Student: The target is the MobA-like NTP transferase domain-containing protein from Paraglaciecola.

Target sequence: MKTELILLAAGQSKRFGGIKQLTDIHGQPMICHCLSQYRQGEKWLTGITNGYVMLGANAELINEVLPNNITRYVASSWQLGMGHTLAESMHLTAIDTTHVLIALADQVALTQNLVIKMLQKLNKYPQHIIAAKYAGVVGAPTIFPTQYFSQLSQLKGDKGAKTMLQQYSQQVIGLTMPEAALDVDTPDDLKFV

Starting minibinder: SEEERVRRYIFRQGARRLFNNGADITPREFLAIVERAARETGVPVAVTWWVFRQAYRRLKAAQ

Structure prediction before any mutation:
Amino acid sequence: MKTELILLAAGQSKRFGGIKQLTDIHGQPMICHCLSQYRQGEKWLTGITNGYVMLGANAELINEVLPNNITRYVASSWQLGMGHTLAESMHLTAIDTTHVLIALADQVALTQNLVIKMLQKLNKYPQHIIAAKYAGVVGAPTIFPTQYFSQLSQLKGDKGAKTMLQQYSQQVIGLTMPEAALDVDTPDDLKFV
Amino acid sequence: SEEERVRRYIFRQGARRLFNNGADITPREFLAIVERAARETGVPVAVTWWVFRQAYRRLKAAQ
Repeated sequence: MKTELILLAAGQSKRFGGIKQLTDIHGQPMICHCLSQYRQGEKWLTGITNGYVMLGANAELINEVLPNNITRYVASSWQLGMGHTLAESMHLTAIDTTHVLIALADQVALTQNLVIKMLQKLNKYPQHIIAAKYAGVVGAPTIFPTQYFSQLSQLKGDKGAKTMLQQYSQQVIGLTMPEAALDVDTPDDLKFV
Repeated sequence: SEEERVRRYIFRQGARRLFNNGADITPREFLAIVERAARETGVPVAVTWWVFRQAYRRLKAAQ
């Protein structure tokens, strides 16, 4: 299996005020904090073979804080919504990638141990969709096997992969992960960090 | 179908010629090949990308 991380960080964060991805979380920019949960030092976690960050709004400023050894791309369609950004990102996956791990750059409560548990579940069920489960729904982070790549590459709108998770609910294995329910959308959300 | 149009394009162009005999190519270089084919066939990039990816992987596996 070759699992590639796609960290989605292209949104403008209008309700946050300012550049959300650069907000300090425990002494580092939010995007760097979130990215670090998929890494051990300067290496990817075991089970993640490669990864990249999808930028959009404020790409130049956010690019300056990312580690030099992290591949990043700017999504040309970021203003059209998360579905378009994800679809565009699929075209940049390595050709031998068999799974994509779709992650958001604002889920600040995630930990390396939770990511490791998702990767362990994938090892047991390599043909299933592995998704975080919280509050009765499934969502990011989510791992899709290659049979879903064509449909991921055609996503549109602002819902990301949510419709696909509903459509394929019988192929989704949810990992209970209340930590994934905390996404920073407004400054008030920082009170829970 | 759009996928059949892309597969026919690959057949007419020759997979070895399109993919430089299975040489390793970067995702960005691969996308450029796909975008040219999408323009020539009139098929959307997403559909073209998926069909090209499967064809490239078959070429690599045959070597």

Tutor: Every structure and outcome here is predicted, and none rests on measurement.

Student: What is the expected binding outcome of W to A at position 50 of the binder?

Tutor: Probably diminished binding. W50, in helix 4, lies against the target's F149 and S150. Alanine leaves no reliable bound pose, presumably because a methyl group cannot cover the surface that the broad ring does.

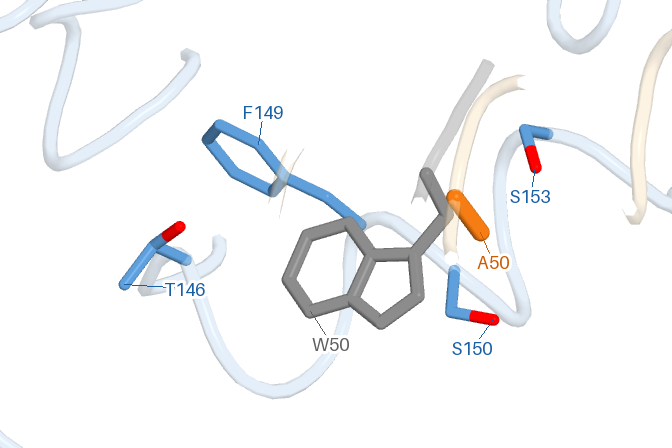
W to A at position 50, with the old side chain gray, the new one orange, and target residues, including F149 and S150, blue. Each close-up shows one of several predicted models, with close polar atoms joined by dashes; the text follows the consensus of the predictions, so the two can differ.

Student: Tag the variant with A to L at position 46 as better, worse or a tie.

Tutor: Worse by far, in the predictions. A46 sits where helix 4 meets the target's S153 and Q154, and with leucine the binder has no convincing placement. The gap is probably too narrow for it.

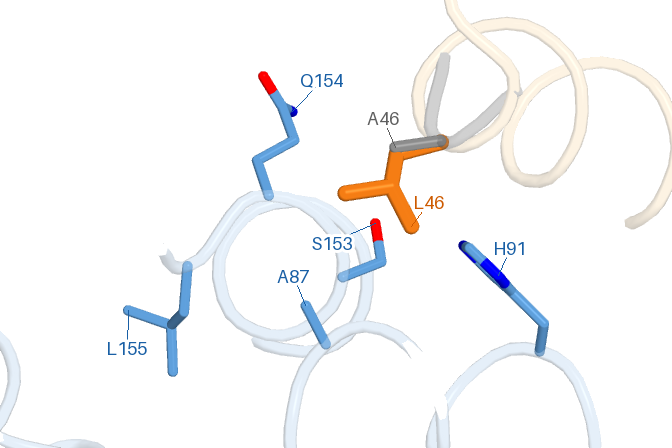
A to L at position 46, laid onto the earlier design's pose near target H91, S153 and Q154.

Student: True or false: with P to N at position 27, the binder no longer binds as well as the best design so far.

Tutor: True, it is predicted to bind much less well. P27, in helix 3, rests on the target's L92 and T93. Asparagine makes the pose uncertain, perhaps because a polar amide is a poor substitute for a compact nonpolar ring.

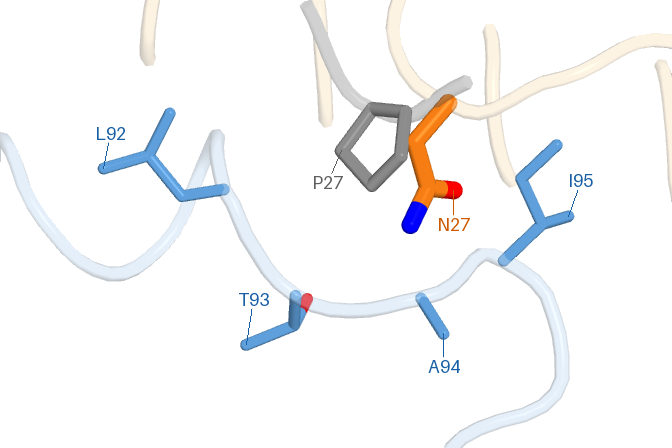
P to N at position 27, near target L92 and T93.

Student: Rate P to L at position 27 as positive, negative or null for affinity.

Tutor: Strongly negative, by prediction. Again no dependable pose emerges, so being nonpolar is not enough to replace proline against the target's L92 and T93. Both trials suggest that its shape or backbone rigidity matters.

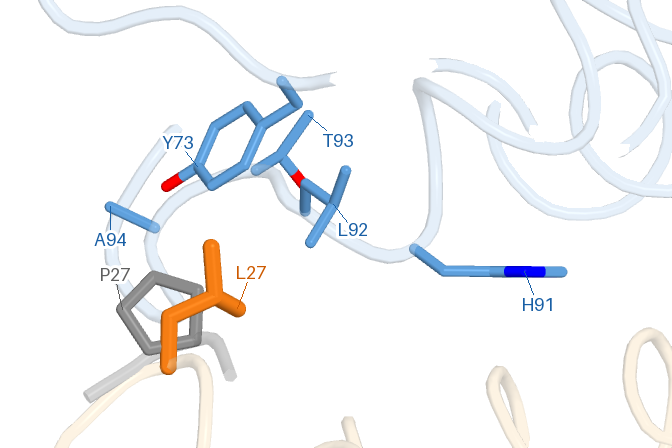
P to L at position 27, laid onto the earlier design's pose near target Y73, L92 and T93.

Student: Evaluate the effect of W to Y at position 49 on affinity.

Tutor: Predicted affinity decreases sharply. From helix 4, W49 bridges the target's M90 and H91 on one side and F149 and S153 on the other. The tyrosine variant cannot be placed confidently, and its smaller ring likely fails to fill that space.

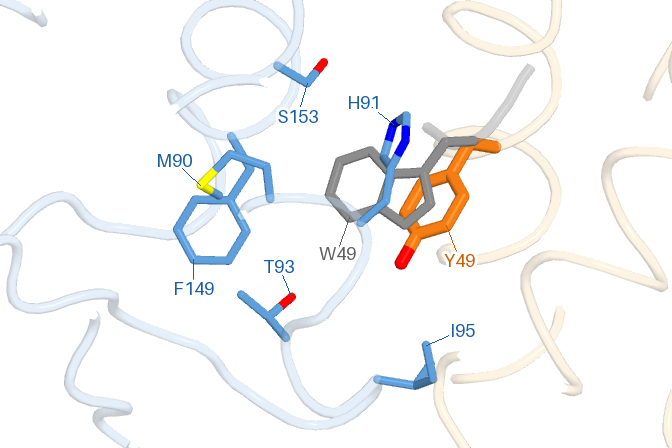
W to Y at position 49, among target M90, H91, F149 and S153.

Student: Characterise the binding outcome of A to G at position 46.

Tutor: Improved binding is predicted, making this the best design so far. Where alanine touches the target's S153 and Q154, glycine's backbone hydrogen-bonds to S153. The binder's V45 and V47 now reach target H91 and Q154 respectively, and its W49 hydrogen-bonds to the H91 backbone, although its P27 loses target T93. Removing the methyl seems to let helix 4 settle closer, which also fits the leucine result.

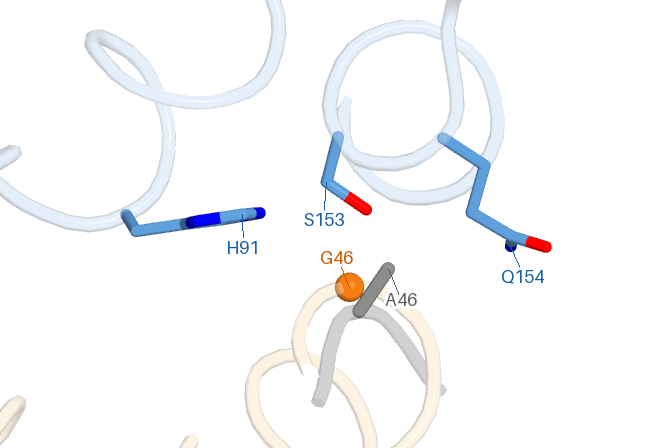
A to G at position 46, near target H91, S153 and Q154.

Student: With G46 in place, what is the expected outcome of L to I at position 31?

Tutor: Probably diminished binding. L31, in helix 3, contacts the target's H91 and L92. Isoleucine keeps only H91, and the binder's V45 loses its own contact there. Branching nearer the backbone may spoil the fit.

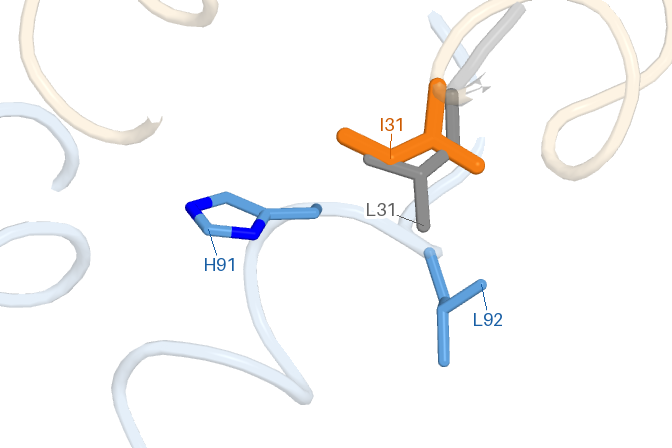
L to I at position 31, beside target H91 and L92.

Student: Is F to R at position 11 better, worse or a tie?

Tutor: Better, as modelled, and R11 is carried forward. Neither residue makes a lasting target contact from this spot in helix 1. The binder's P27 regains target T93, but the contacts do not explain how the edit helps.

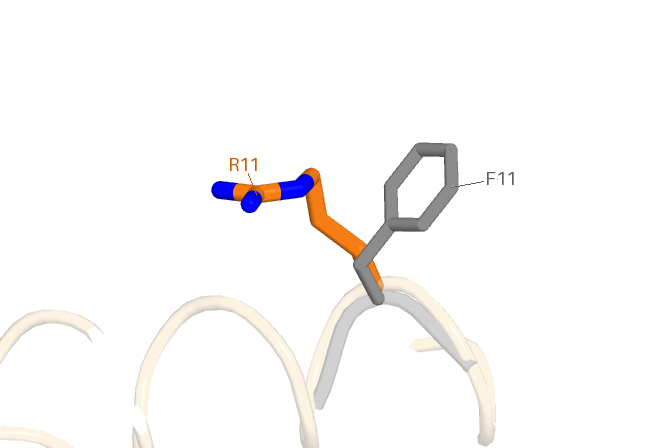
F to R at position 11, with no target residue close enough to draw.

Student: True or false: W to T at position 50 leaves binding weaker than in the best design so far.

Tutor: True, weaker binding is expected. Threonine keeps the target's S150 and hydrogen-bonds to S153, but gives up F149. The binder's V47 loses target Q154, while its R53 trades packing against target I95 for a hydrogen bond to T146. The new polar bonds apparently cannot repay the lost packing.

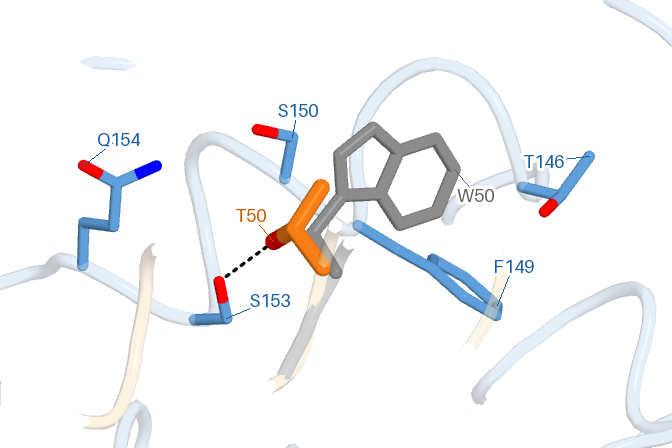
W to T at position 50, near target F149, S150 and S153.

Student: For affinity, is L to Q at position 31 positive, negative or null?

Tutor: Negative, with a large predicted loss. Leucine's fit against the target's H91 and L92 gives way to an unreliable pose. Together with the isoleucine trial, this suggests that both nonpolar character and shape count here.

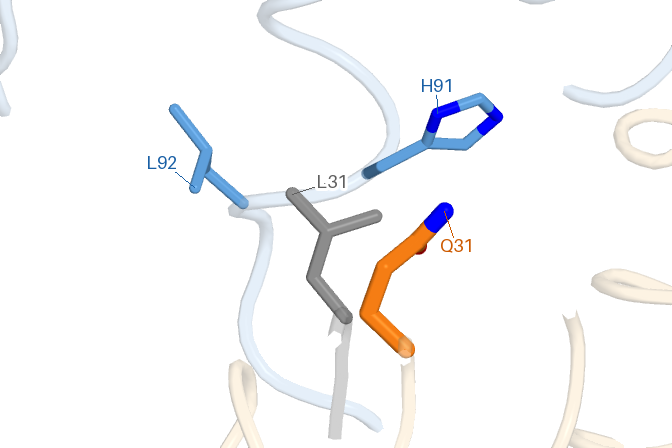
L to Q at position 31, beside target H91 and L92.

Student: Evaluate what R to K at position 53 does to affinity.

Tutor: Computed affinity falls steeply. R53, in helix 4, hydrogen-bonds to the target's loop backbone at I95 and T97 and leans on I95 and F149. Lysine keeps the charge but yields no trustworthy pose, probably because it lacks arginine's flat, forked array of hydrogen-bond donors.

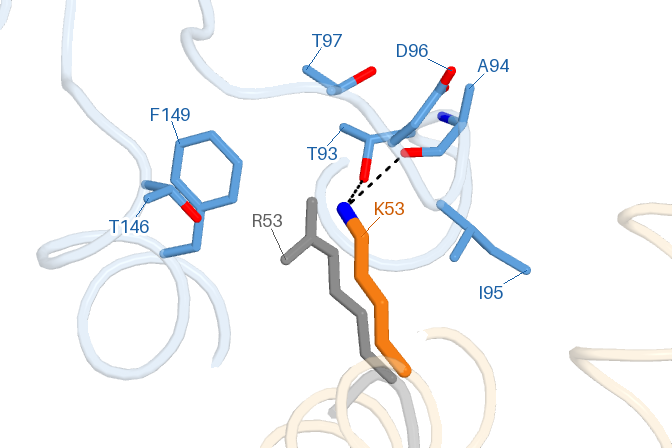
R to K at position 53, near target I95, T97 and F149.

Student: Characterise binding after W to H at position 50.

Tutor: Impaired, according to the predictions. Histidine touches the target's S150 but not F149, and the binder's R53 again swaps packing on target I95 for a bond to T146. Like alanine and threonine, histidine seems too small to replace tryptophan.

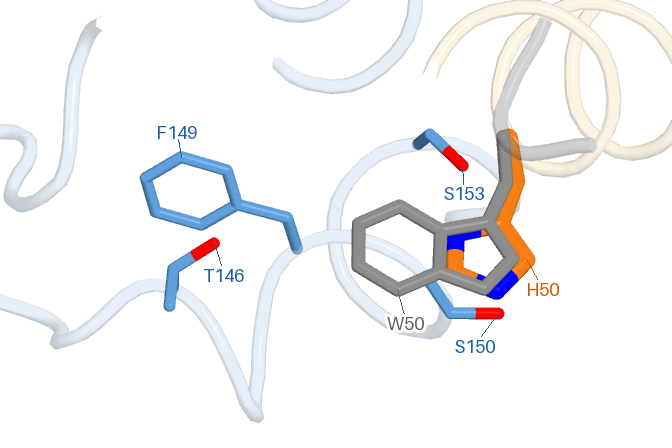
W to H at position 50, near target T146, F149 and S150.

Student: What outcome is expected from R to L at position 57?

Tutor: Probably improved binding, so L57 joins G46 and R11. From helix 4, arginine both touches the target's I95 and hydrogen-bonds to its backbone. Leucine keeps only the packing, and the binder's R53 stops packing there. The contacts alone show no gain, but leucine may be a better partner for that nonpolar side chain.

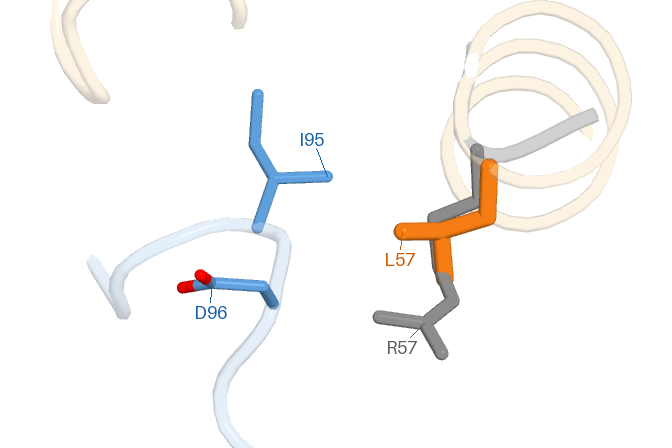
R to L at position 57, beside target I95 and D96.

Student: Tag R to E at position 28: better, worse or a tie?

Tutor: Worse, as computed. R28, in helix 3, lies against Y73 on a target strand. Glutamate keeps that contact and adds a hydrogen bond to Y73, so the contacts do not account for the decline. Reversing the charge may be the cost.

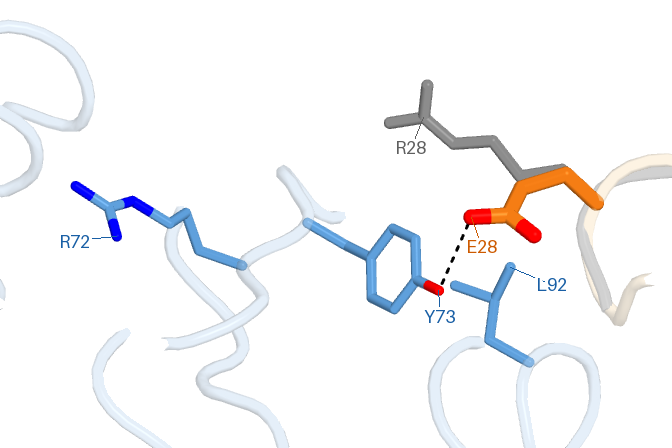
R to E at position 28, near target R72, Y73 and L92.

Student: True or false: with L to Y at position 57, binding falls short of the best design so far.

Tutor: True, predicted binding falls far short. Tyrosine only grazes the target's I95, where leucine sits against it, although the binder's R53 regains its packing there. The rigid ring probably suits this spot less than either leucine or flexible arginine.

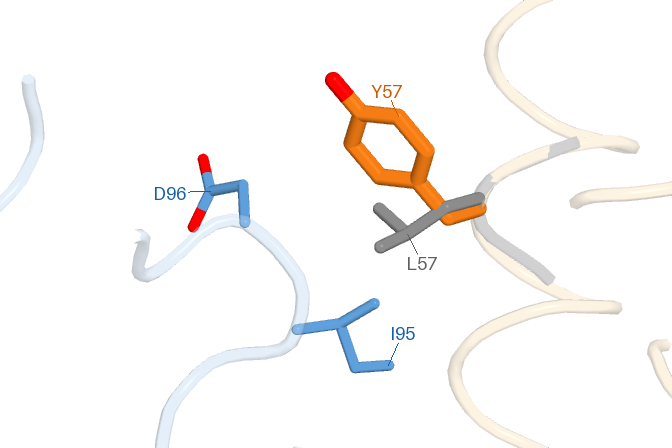
L to Y at position 57, beside target I95 and D96.

Student: Rate R to W at position 53 as positive, negative or null.

Tutor: Strongly negative for modelled affinity. Arginine bonds to the target's T146 and the backbone of I95 and T97, and touches F149. Tryptophan gives no credible pose, likely because its bulky ring, with a single donor, cannot reproduce that network.

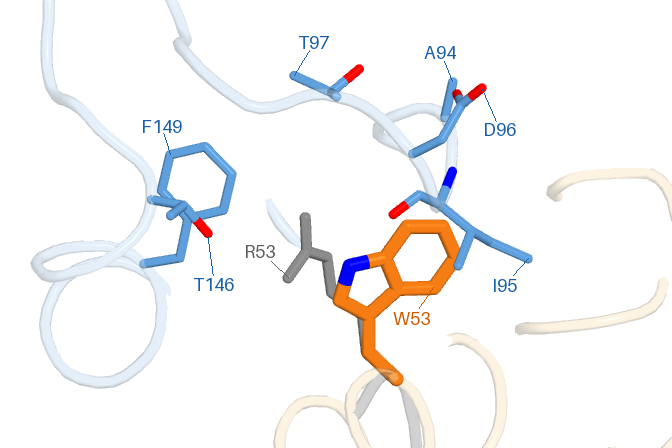
R to W at position 53, laid onto the earlier design's pose near target I95, T97, T146 and F149.

Student: Which design ranks best overall?

Tutor: The one combining A to G at position 46, F to R at position 11 and R to L at position 57. It ranks far above the start, with a confidently predicted interface.

Its sequence: SEEERVRRYIRRQGARRLFNNGADITPREFLAIVERAARETGVPVGVTWWVFRQAYLRLKAAQ

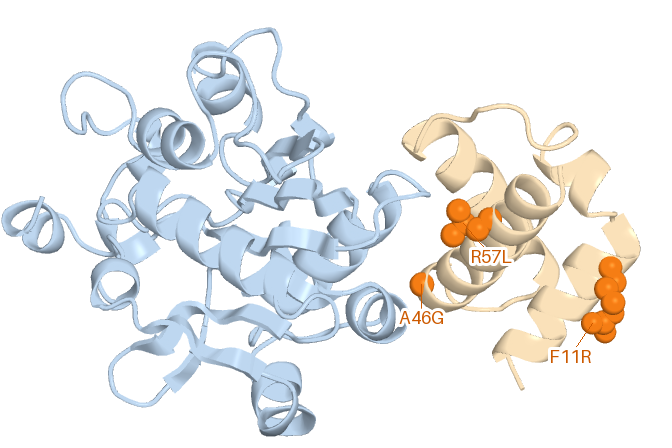
The final complex, with the target pale blue, the binder pale orange and the side chains that differ from the start as orange spheres.

Student: What does this target want from a binder?

Tutor: On binder helix 4, the predictions favor tryptophans at 49 and 50 around target F149, arginine at 53 to bond with the target's loop backbone, and leucine at 57 against target I95. They prefer glycine at 46, apparently for a close approach to target S153. On helix 3, they favor proline at 27 and leucine at 31 along target H91 to T93, and arginine over glutamate at 28. Away from the interface, arginine at 11 is preferred for unclear reasons.

They argue against bulk at 46, smaller side chains at 49 or 50, lysine or tryptophan at 53, tyrosine at 57, and polar or differently shaped replacements at 27 and 31.